# Fitting a minibinder to an aromatic face of acyl carrier protein

A phenylalanine stands on a helix of this Cyclobacteriaceae acyl carrier protein, with a tyrosine one turn away and acidic side chains close by. An 88-residue helical minibinder lies across this patch. All structures and binding changes described here are computed, not measured in the lab.

Target: MNQQFTLLKKAAEVFHSYGISLSGARKNDHFIQKLNMDPIFINGLIFELEYQLQLFLQDEKLQKAATPKELIALFLEIPQDN

Starting binder: MSEREEELRRRLRRQIRVLKEARSSSGRERADALEELVDLIEEAAGDAEENLEARIDAALLYFRALALGGSPDEEARRAAREALERAQ

Co-folded model of the target and the binder:
Amino acid sequence: MNQQFTLLKKAAEVFHSYGISLSGARKNDHFIQKLNMDPIFINGLIFELEYQLQLFLQDEKLQKAATPKELIALFLEIPQDN
Amino acid sequence: MSEREEELRRRLRRQIRVLKEARSSSGRERADALEELVDLIEEAAGDAEENLEARIDAALLYFRALALGGSPDEEARRAAREALERAQ
Repeated sequence: MNQQFTLLKKAAEVFHSYGISLSGARKNDHFIQKLNMDPIFINGLIFELEYQLQLFLQDEKLQKAATPKELIALFLEIPQDN
Repeated sequence: MSEREEELRRRLRRQIRVLKEARSSSGRERADALEELVDLIEEAAGDAEENLEARIDAALLYFRALALGGSPDEEARRAAREALERAQ
């Protein structure tokens, strides 16, 4: 019921700690091309999401996400049934 | 121990590898900050099994400060080092 909201709230807090607000258009901006994030900070953001959400994703899936929205969608798709 | 802790240690080792590679392609000031971060993360991932999450939290304080400004807050750096020293 509120698990996806809890995960989204935690994810938003993580993105905020990296200077990314999810309340606007920036959640659709490419990490590198529009947000100008250094790849090392993108990787650290991913680690912190895995750490705070207690969900560990495979590198192949993570490499497909280019925007904050896409990355959050990967974590929210991770199983309710696991 | 817990599978969560094993996975966290594996992810920390991955981060160390990524940071070391980035250090070699960075300018001097950034490379020095990345080296300090690598040291903090290696200490967090290293010897002690106790307080793993507290040590990760301390390392993340430094990492977030670096990510936001490229110049970590002195208080964040001190807090991270003190937390790691107490955890050892």

Each variant mutates the working design, the best binder up to that point.

## Alanine in place of Ile56

Ile56, on the binder's third helix, rests against the target's Phe47 and Tyr51. In the model, alanine renders the binder far less sticky. No reliable pose emerges, probably because a methyl group cannot fill the space beside two rings.

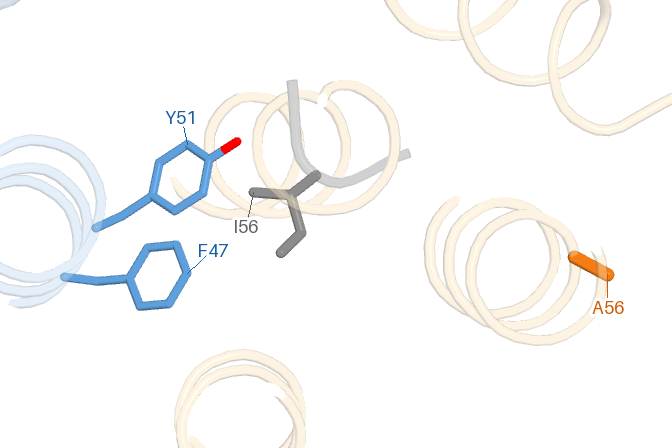
Alanine in place of Ile56, overlaid on the earlier pose, with the old side chain gray, the new one orange and the target's Phe47 and Tyr51 blue. Throughout, dashed lines are the polar contacts of just the one model drawn; the text counts only contacts that most of the models share.

## Glutamine in place of Leu34

Leu34, on the second helix, touches the target's Ile40. It would seem that glutamine leaves predicted affinity much lower. The binding mode becomes uncertain, and a polar amide is plausibly a poor neighbor for isoleucine.

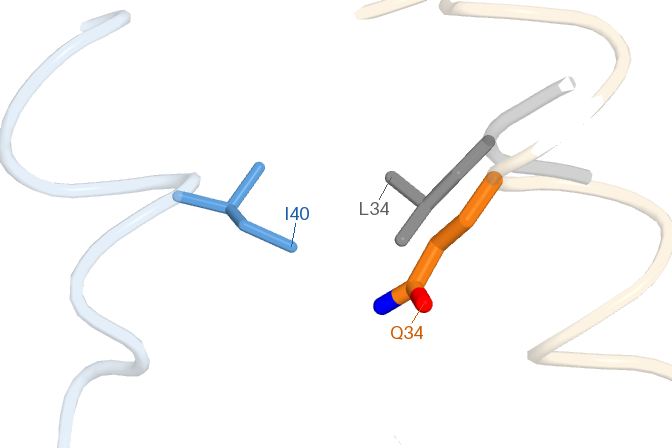
Glutamine in place of Leu34, with target Ile40.

## Glutamate in place of Leu8, glutamine in place of Leu12, lysine in place of Arg30

From the first helix, Leu8 touches the target's Phe47, Tyr51 and Phe56, and Leu12 its Phe47. Arg30 forms a salt bridge with target Asp38. This variant is expected to bind far less tightly than the working design. It has no dependable pose. Polar groups facing aromatic rings are a likely cause, though the three effects cannot be separated.

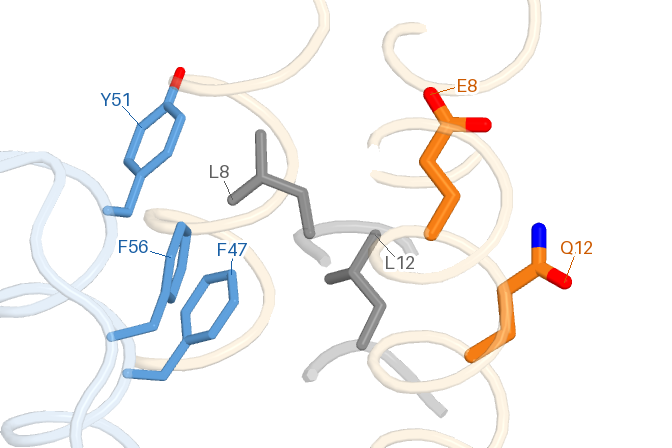
Glutamate and glutamine in place of Leu8 and Leu12, overlaid on the earlier pose, with target Phe47, Tyr51 and Phe56.

## Threonine in place of Leu60

Leu60, on the third helix, lies against the target's Glu48 and Tyr51. The prediction classes threonine as affinity-reducing. The complex cannot be placed with confidence; the shorter, more polar side chain may cover this surface poorly.

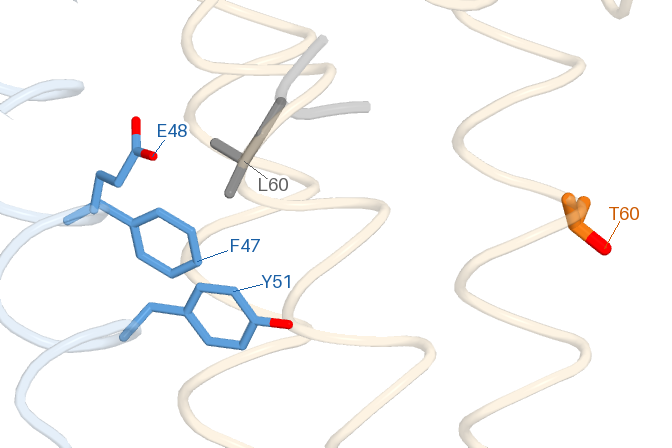
Threonine in place of Leu60, overlaid on the earlier pose, with target Phe47, Glu48 and Tyr51.

## Tryptophan in place of Glu7, tyrosine in place of Glu53, threonine in place of Phe63

Glu7 touches the target's Phe56, and Glu53 meets its Tyr51 through packing and a backbone hydrogen bond. Phe63 spans target Tyr18, Ile40, Phe41 and Gly44. Next to the working design, the variant is predicted to bind about equally well, and it is set aside. The new rings touch the same partners, although the hydrogen bond goes, and Thr63 reaches only Phe41. Gains and losses may cancel.

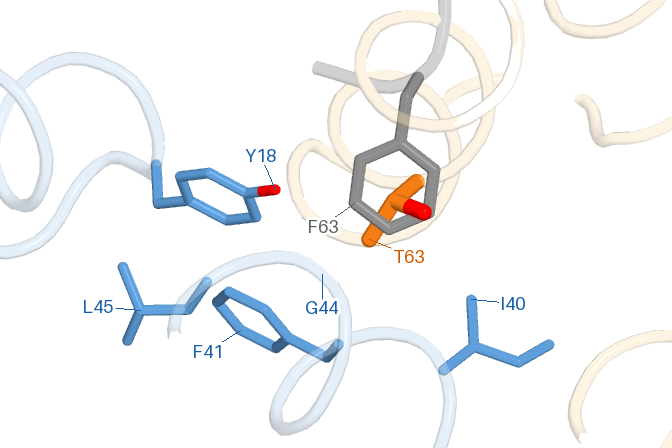
Threonine in place of Phe63, with target Tyr18, Ile40, Phe41 and Gly44.

## Methionine in place of Gln15

Gln15, on the first helix, touches the target's Phe47 and hydrogen-bonds to its Asn43 backbone. Methionine hardly changes modelled binding and is not kept. The Phe47 contact survives without the hydrogen bond, suggesting that this bond is dispensable.

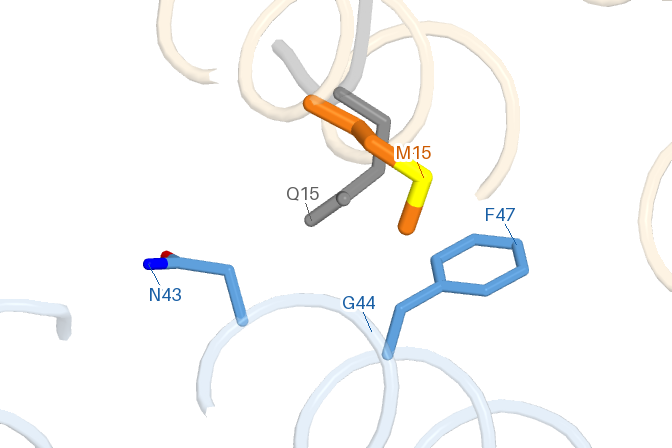
Methionine in place of Gln15, with target Asn43, Gly44 and Phe47.

## Lysine in place of Arg11

Arg11, also on the first helix, lies along the target's Phe47 and Phe56, pairs with its Glu50 and hydrogen-bonds to its Leu57 backbone. Lysine renders the modelled binder stickier and joins the working design. It keeps those contacts and adds a salt bridge to target Asp59, while binder Arg14 loses its bridge to Glu50. The compact ammonium group may fit better between the two carboxylates.

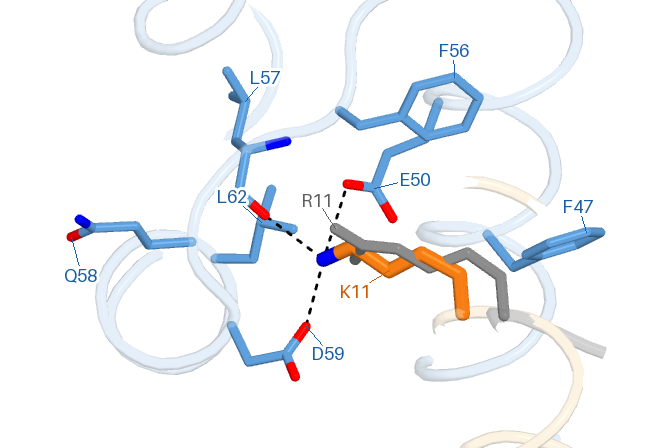
Lysine in place of Arg11, with target Phe47, Glu50, Phe56, Leu57 and Asp59.

## Asparagine in place of Asp57

Asp57, on the third helix, hydrogen-bonds to the target's Tyr51. Asparagine seems to leave predicted affinity about where it was, so aspartate stays. Asn57 only grazes the tyrosine, and binder Glu53 loses its backbone bond to it. These polar links apparently contribute little.

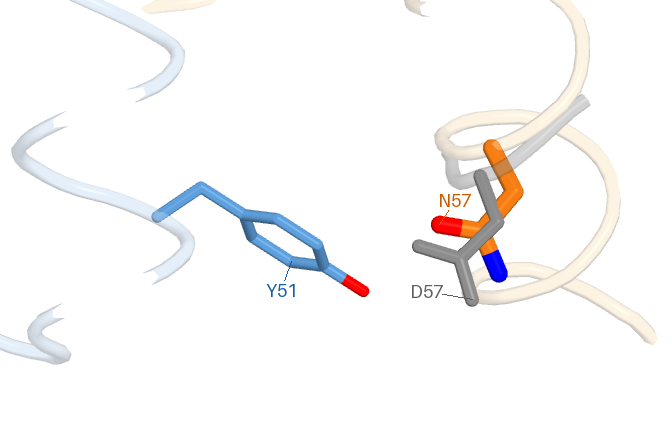
Asparagine in place of Asp57, with target Tyr51.

## Tyrosine in place of Ile56, isoleucine in place of Leu60, leucine in place of Arg64

Ile56 now touches the target's Tyr51, and Leu60 its Phe47, Glu48 and Tyr51. Arg64 lies against target Tyr18 and pairs with Glu48. Together, the mutations are expected to weaken binding greatly. No trustworthy pose remains; altered packing and the removed charge could both contribute.

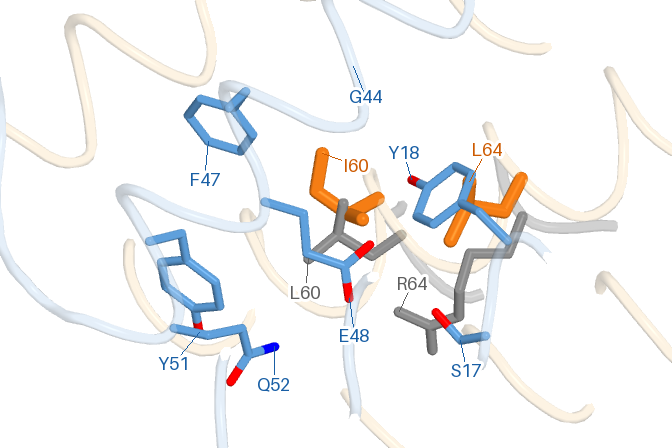
Leucine in place of Arg64 and isoleucine in place of Leu60, overlaid on the earlier pose, with target Tyr18, Phe47, Glu48 and Tyr51.

## Arginine in place of Glu3 and Glu7, tyrosine in place of Phe63

Glu3 has no lasting target contact, Glu7 touches the target's Phe56, and Phe63 covers its Tyr18, Ile40, Phe41 and Gly44. The combination is predicted to be affinity-enhancing, and all three mutations carry forward. Arg3 remains free and Arg7 keeps Phe56. Tyr63 retains Phe41 and Gly44 and hydrogen-bonds to target Asn43, as do binder Arg14 and Gln15. Both the new hydroxyl and added positive charge near an acidic surface may help.

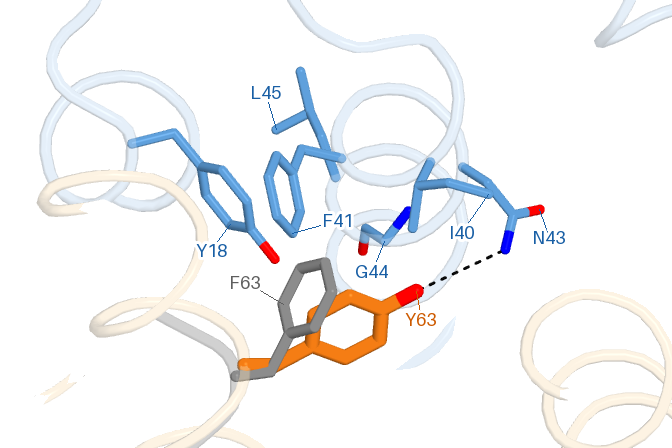
Tyrosine in place of Phe63, with target Ile40, Phe41, Asn43 and Gly44.

## Tyrosine in place of Ile56

Ile56 still rests on the target's Tyr51. Compared with the working design, this single mutant binds far worse in the prediction, with no settled pose. Since alanine also fares badly, the position probably needs a closely fitting side chain of intermediate size.

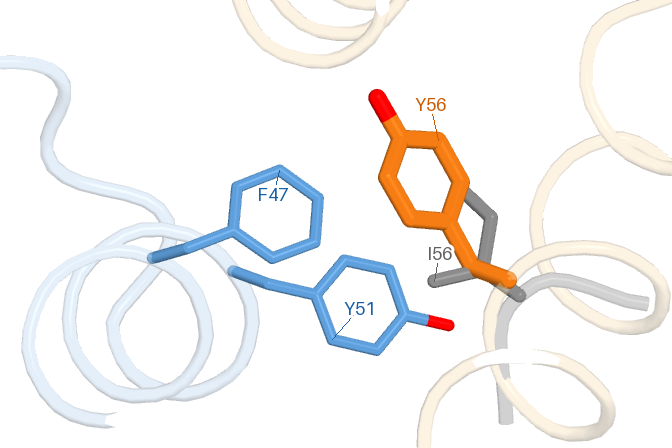
Tyrosine in place of Ile56, with target Phe47 and Tyr51.

## Isoleucine in place of Val38, aspartate in place of Glu53, asparagine in place of Leu68

Val38 makes no persistent target contact, Glu53 forms a backbone hydrogen bond with the target's Tyr51, and Leu68 touches its Tyr18. These mutations help predicted binding and enter the working design. Ile38 stays off the target, Asp53 preserves the bond, and Asn68 hydrogen-bonds to the target's Ser17 backbone. Binder Tyr63 gains a bond to the target's Ile40 backbone, while Arg14 and Gln15 release target Asn43. An amide may suit the rim of the site, but no mutation can be credited individually.

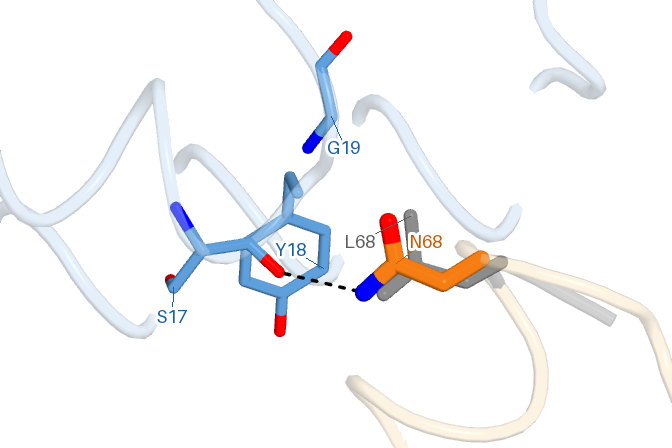
Asparagine in place of Leu68, with target Ser17, Tyr18 and Gly19.

## Isoleucine in place of Ala65

Ala65, on the third helix, has no regular partner on the target. Isoleucine makes the computed binder less sticky. It too stays clear of the target, yet binder Val18 and Asp57 lose packing against target Asn43 and Tyr51, respectively. The extra bulk may shift the binder's helices.

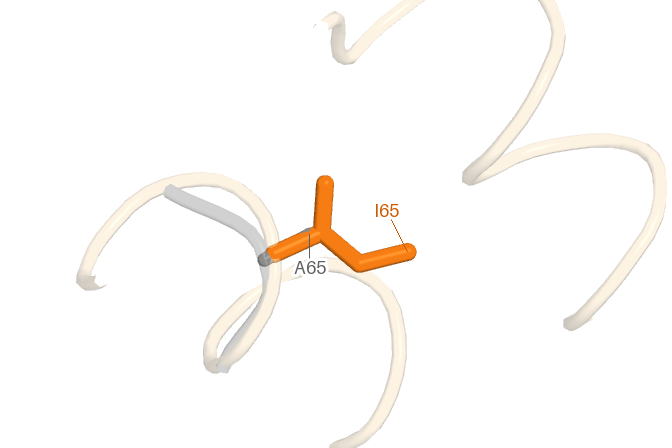
Isoleucine in place of Ala65, with no target residue close enough to draw.

## Phenylalanine in place of Arg7, histidine in place of Arg64, methionine in place of Asn68

Arg7 touches the target's Phe56. Arg64 lies against its Ser17 and Tyr18 and pairs with Glu48, while Asn68 bonds to the Ser17 backbone. The three mutations appear to leave predicted affinity lower. Phe7 keeps Phe56, His64 hydrogen-bonds to Ser17 and Glu48, and Met68 touches target Tyr18 and Gly19. These contacts may not repay the lost salt bridge and backbone bond.

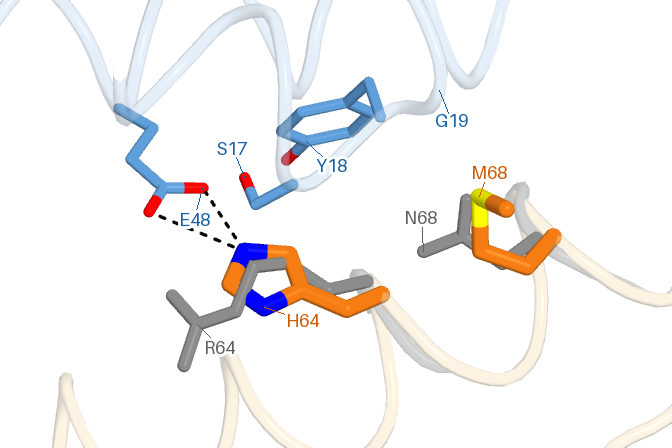
Histidine in place of Arg64 and methionine in place of Asn68, with target Ser17, Tyr18, Gly19 and Glu48.

## Proline in place of Arg4, methionine in place of Arg7, phenylalanine in place of Leu60

Arg4 brushes the target's Tyr51, Gln54 and Phe56, Arg7 touches its Phe56, and Leu60 meets its Phe47, Glu48 and Tyr51. The modelled variant may well bind less tightly than the working design. Pro4 grazes only Phe56, and Met7 and Phe60 keep their partners, but binder Ile56 loses Phe47. Crowding, a helix disturbed by proline or reduced positive charge could be responsible.

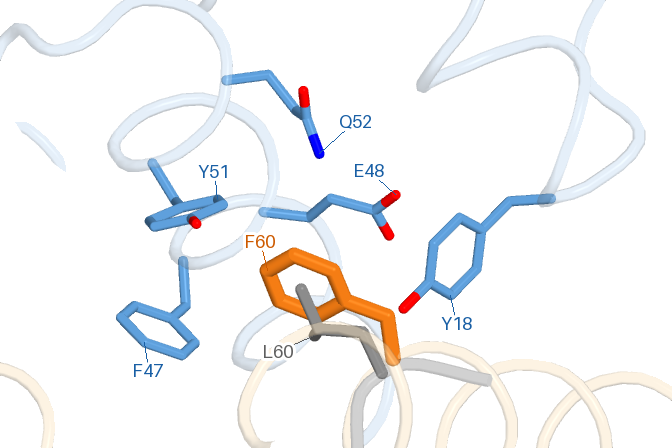
Phenylalanine in place of Leu60, with target Phe47, Glu48 and Tyr51.

## Alanine in place of Arg4, glutamine in place of Leu66, aspartate in place of Asn68

Arg4 skims the target around Phe56, Leu66 touches its Phe41, and Asn68 bonds to its Ser17 backbone. The prediction is strongly affinity-reducing. Ala4 makes only faint contact and Gln66 still meets Phe41, but Asp68 has no steady partner and binder Tyr63 loses Phe41. Aspartate lacks asparagine's hydrogen-bond donor, and polarity beside Phe41 may add to the cost.

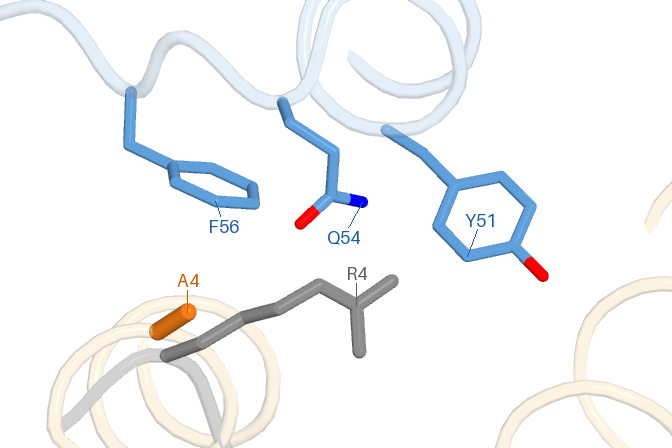
Alanine in place of Arg4, with target Tyr51, Gln54 and Phe56.

## Glycine in place of Ala33

Ala33, on the second helix, makes no sustained contact with the target. Next to the working design, the glycine variant is predicted to bind better, and it is adopted. Gly33 has no steady contact either, so the interface does not explain the gain.

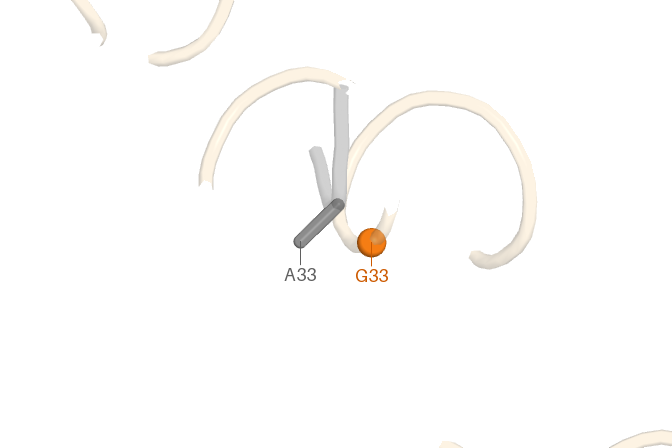
Glycine in place of Ala33, with no target residue close enough to draw.

## What the target asks of a binder

The Gly33 variant is the best overall and is predicted to bind far better than the starting binder, with a confidently modelled interface. It carries Arg3, Arg7, Lys11, Gly33, Ile38, Asp53, Tyr63 and Asn68.

Final binder: MSRREERLRRKLRRQIRVLKEARSSSGRERADGLEELIDLIEEAAGDAEENLDARIDAALLYYRALANGGSPDEEARRAAREALERAQ

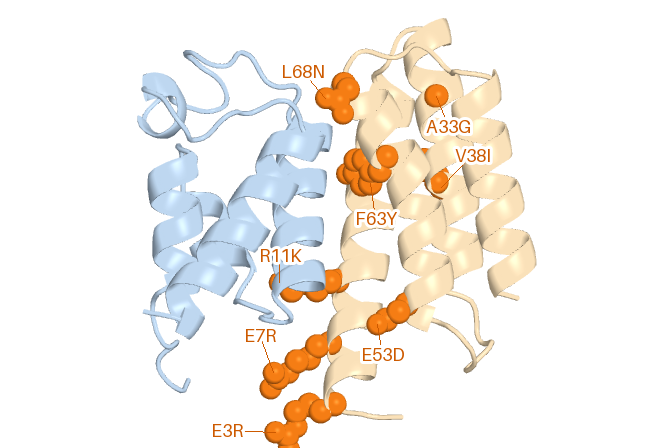
The final complex, with the target pale blue, the binder pale orange and the mutated side chains as orange spheres.

The predictions favor medium-sized aliphatic side chains against the target's Phe47 and Tyr51. Binder Ile56 and Leu60 have the clearest support, with Leu8 and Leu12 alongside. Leu34 is also worth keeping, although its contact with target Ile40 is absent from the final model.

Around this core, they favor binder Lys11 between target Glu50 and Asp59. On less direct evidence, they favor Arg64 opposite target Glu48, Tyr63 and Leu66 against target Phe41, and Asn68 at the target's Ser17 backbone. Binder positions 15 and 57 tolerate the loss of their hydrogen bonds.

The changes to avoid are a much smaller or larger side chain at binder position 56, polar replacements for the leucines at 34 and 60, and isoleucine's added bulk at 65.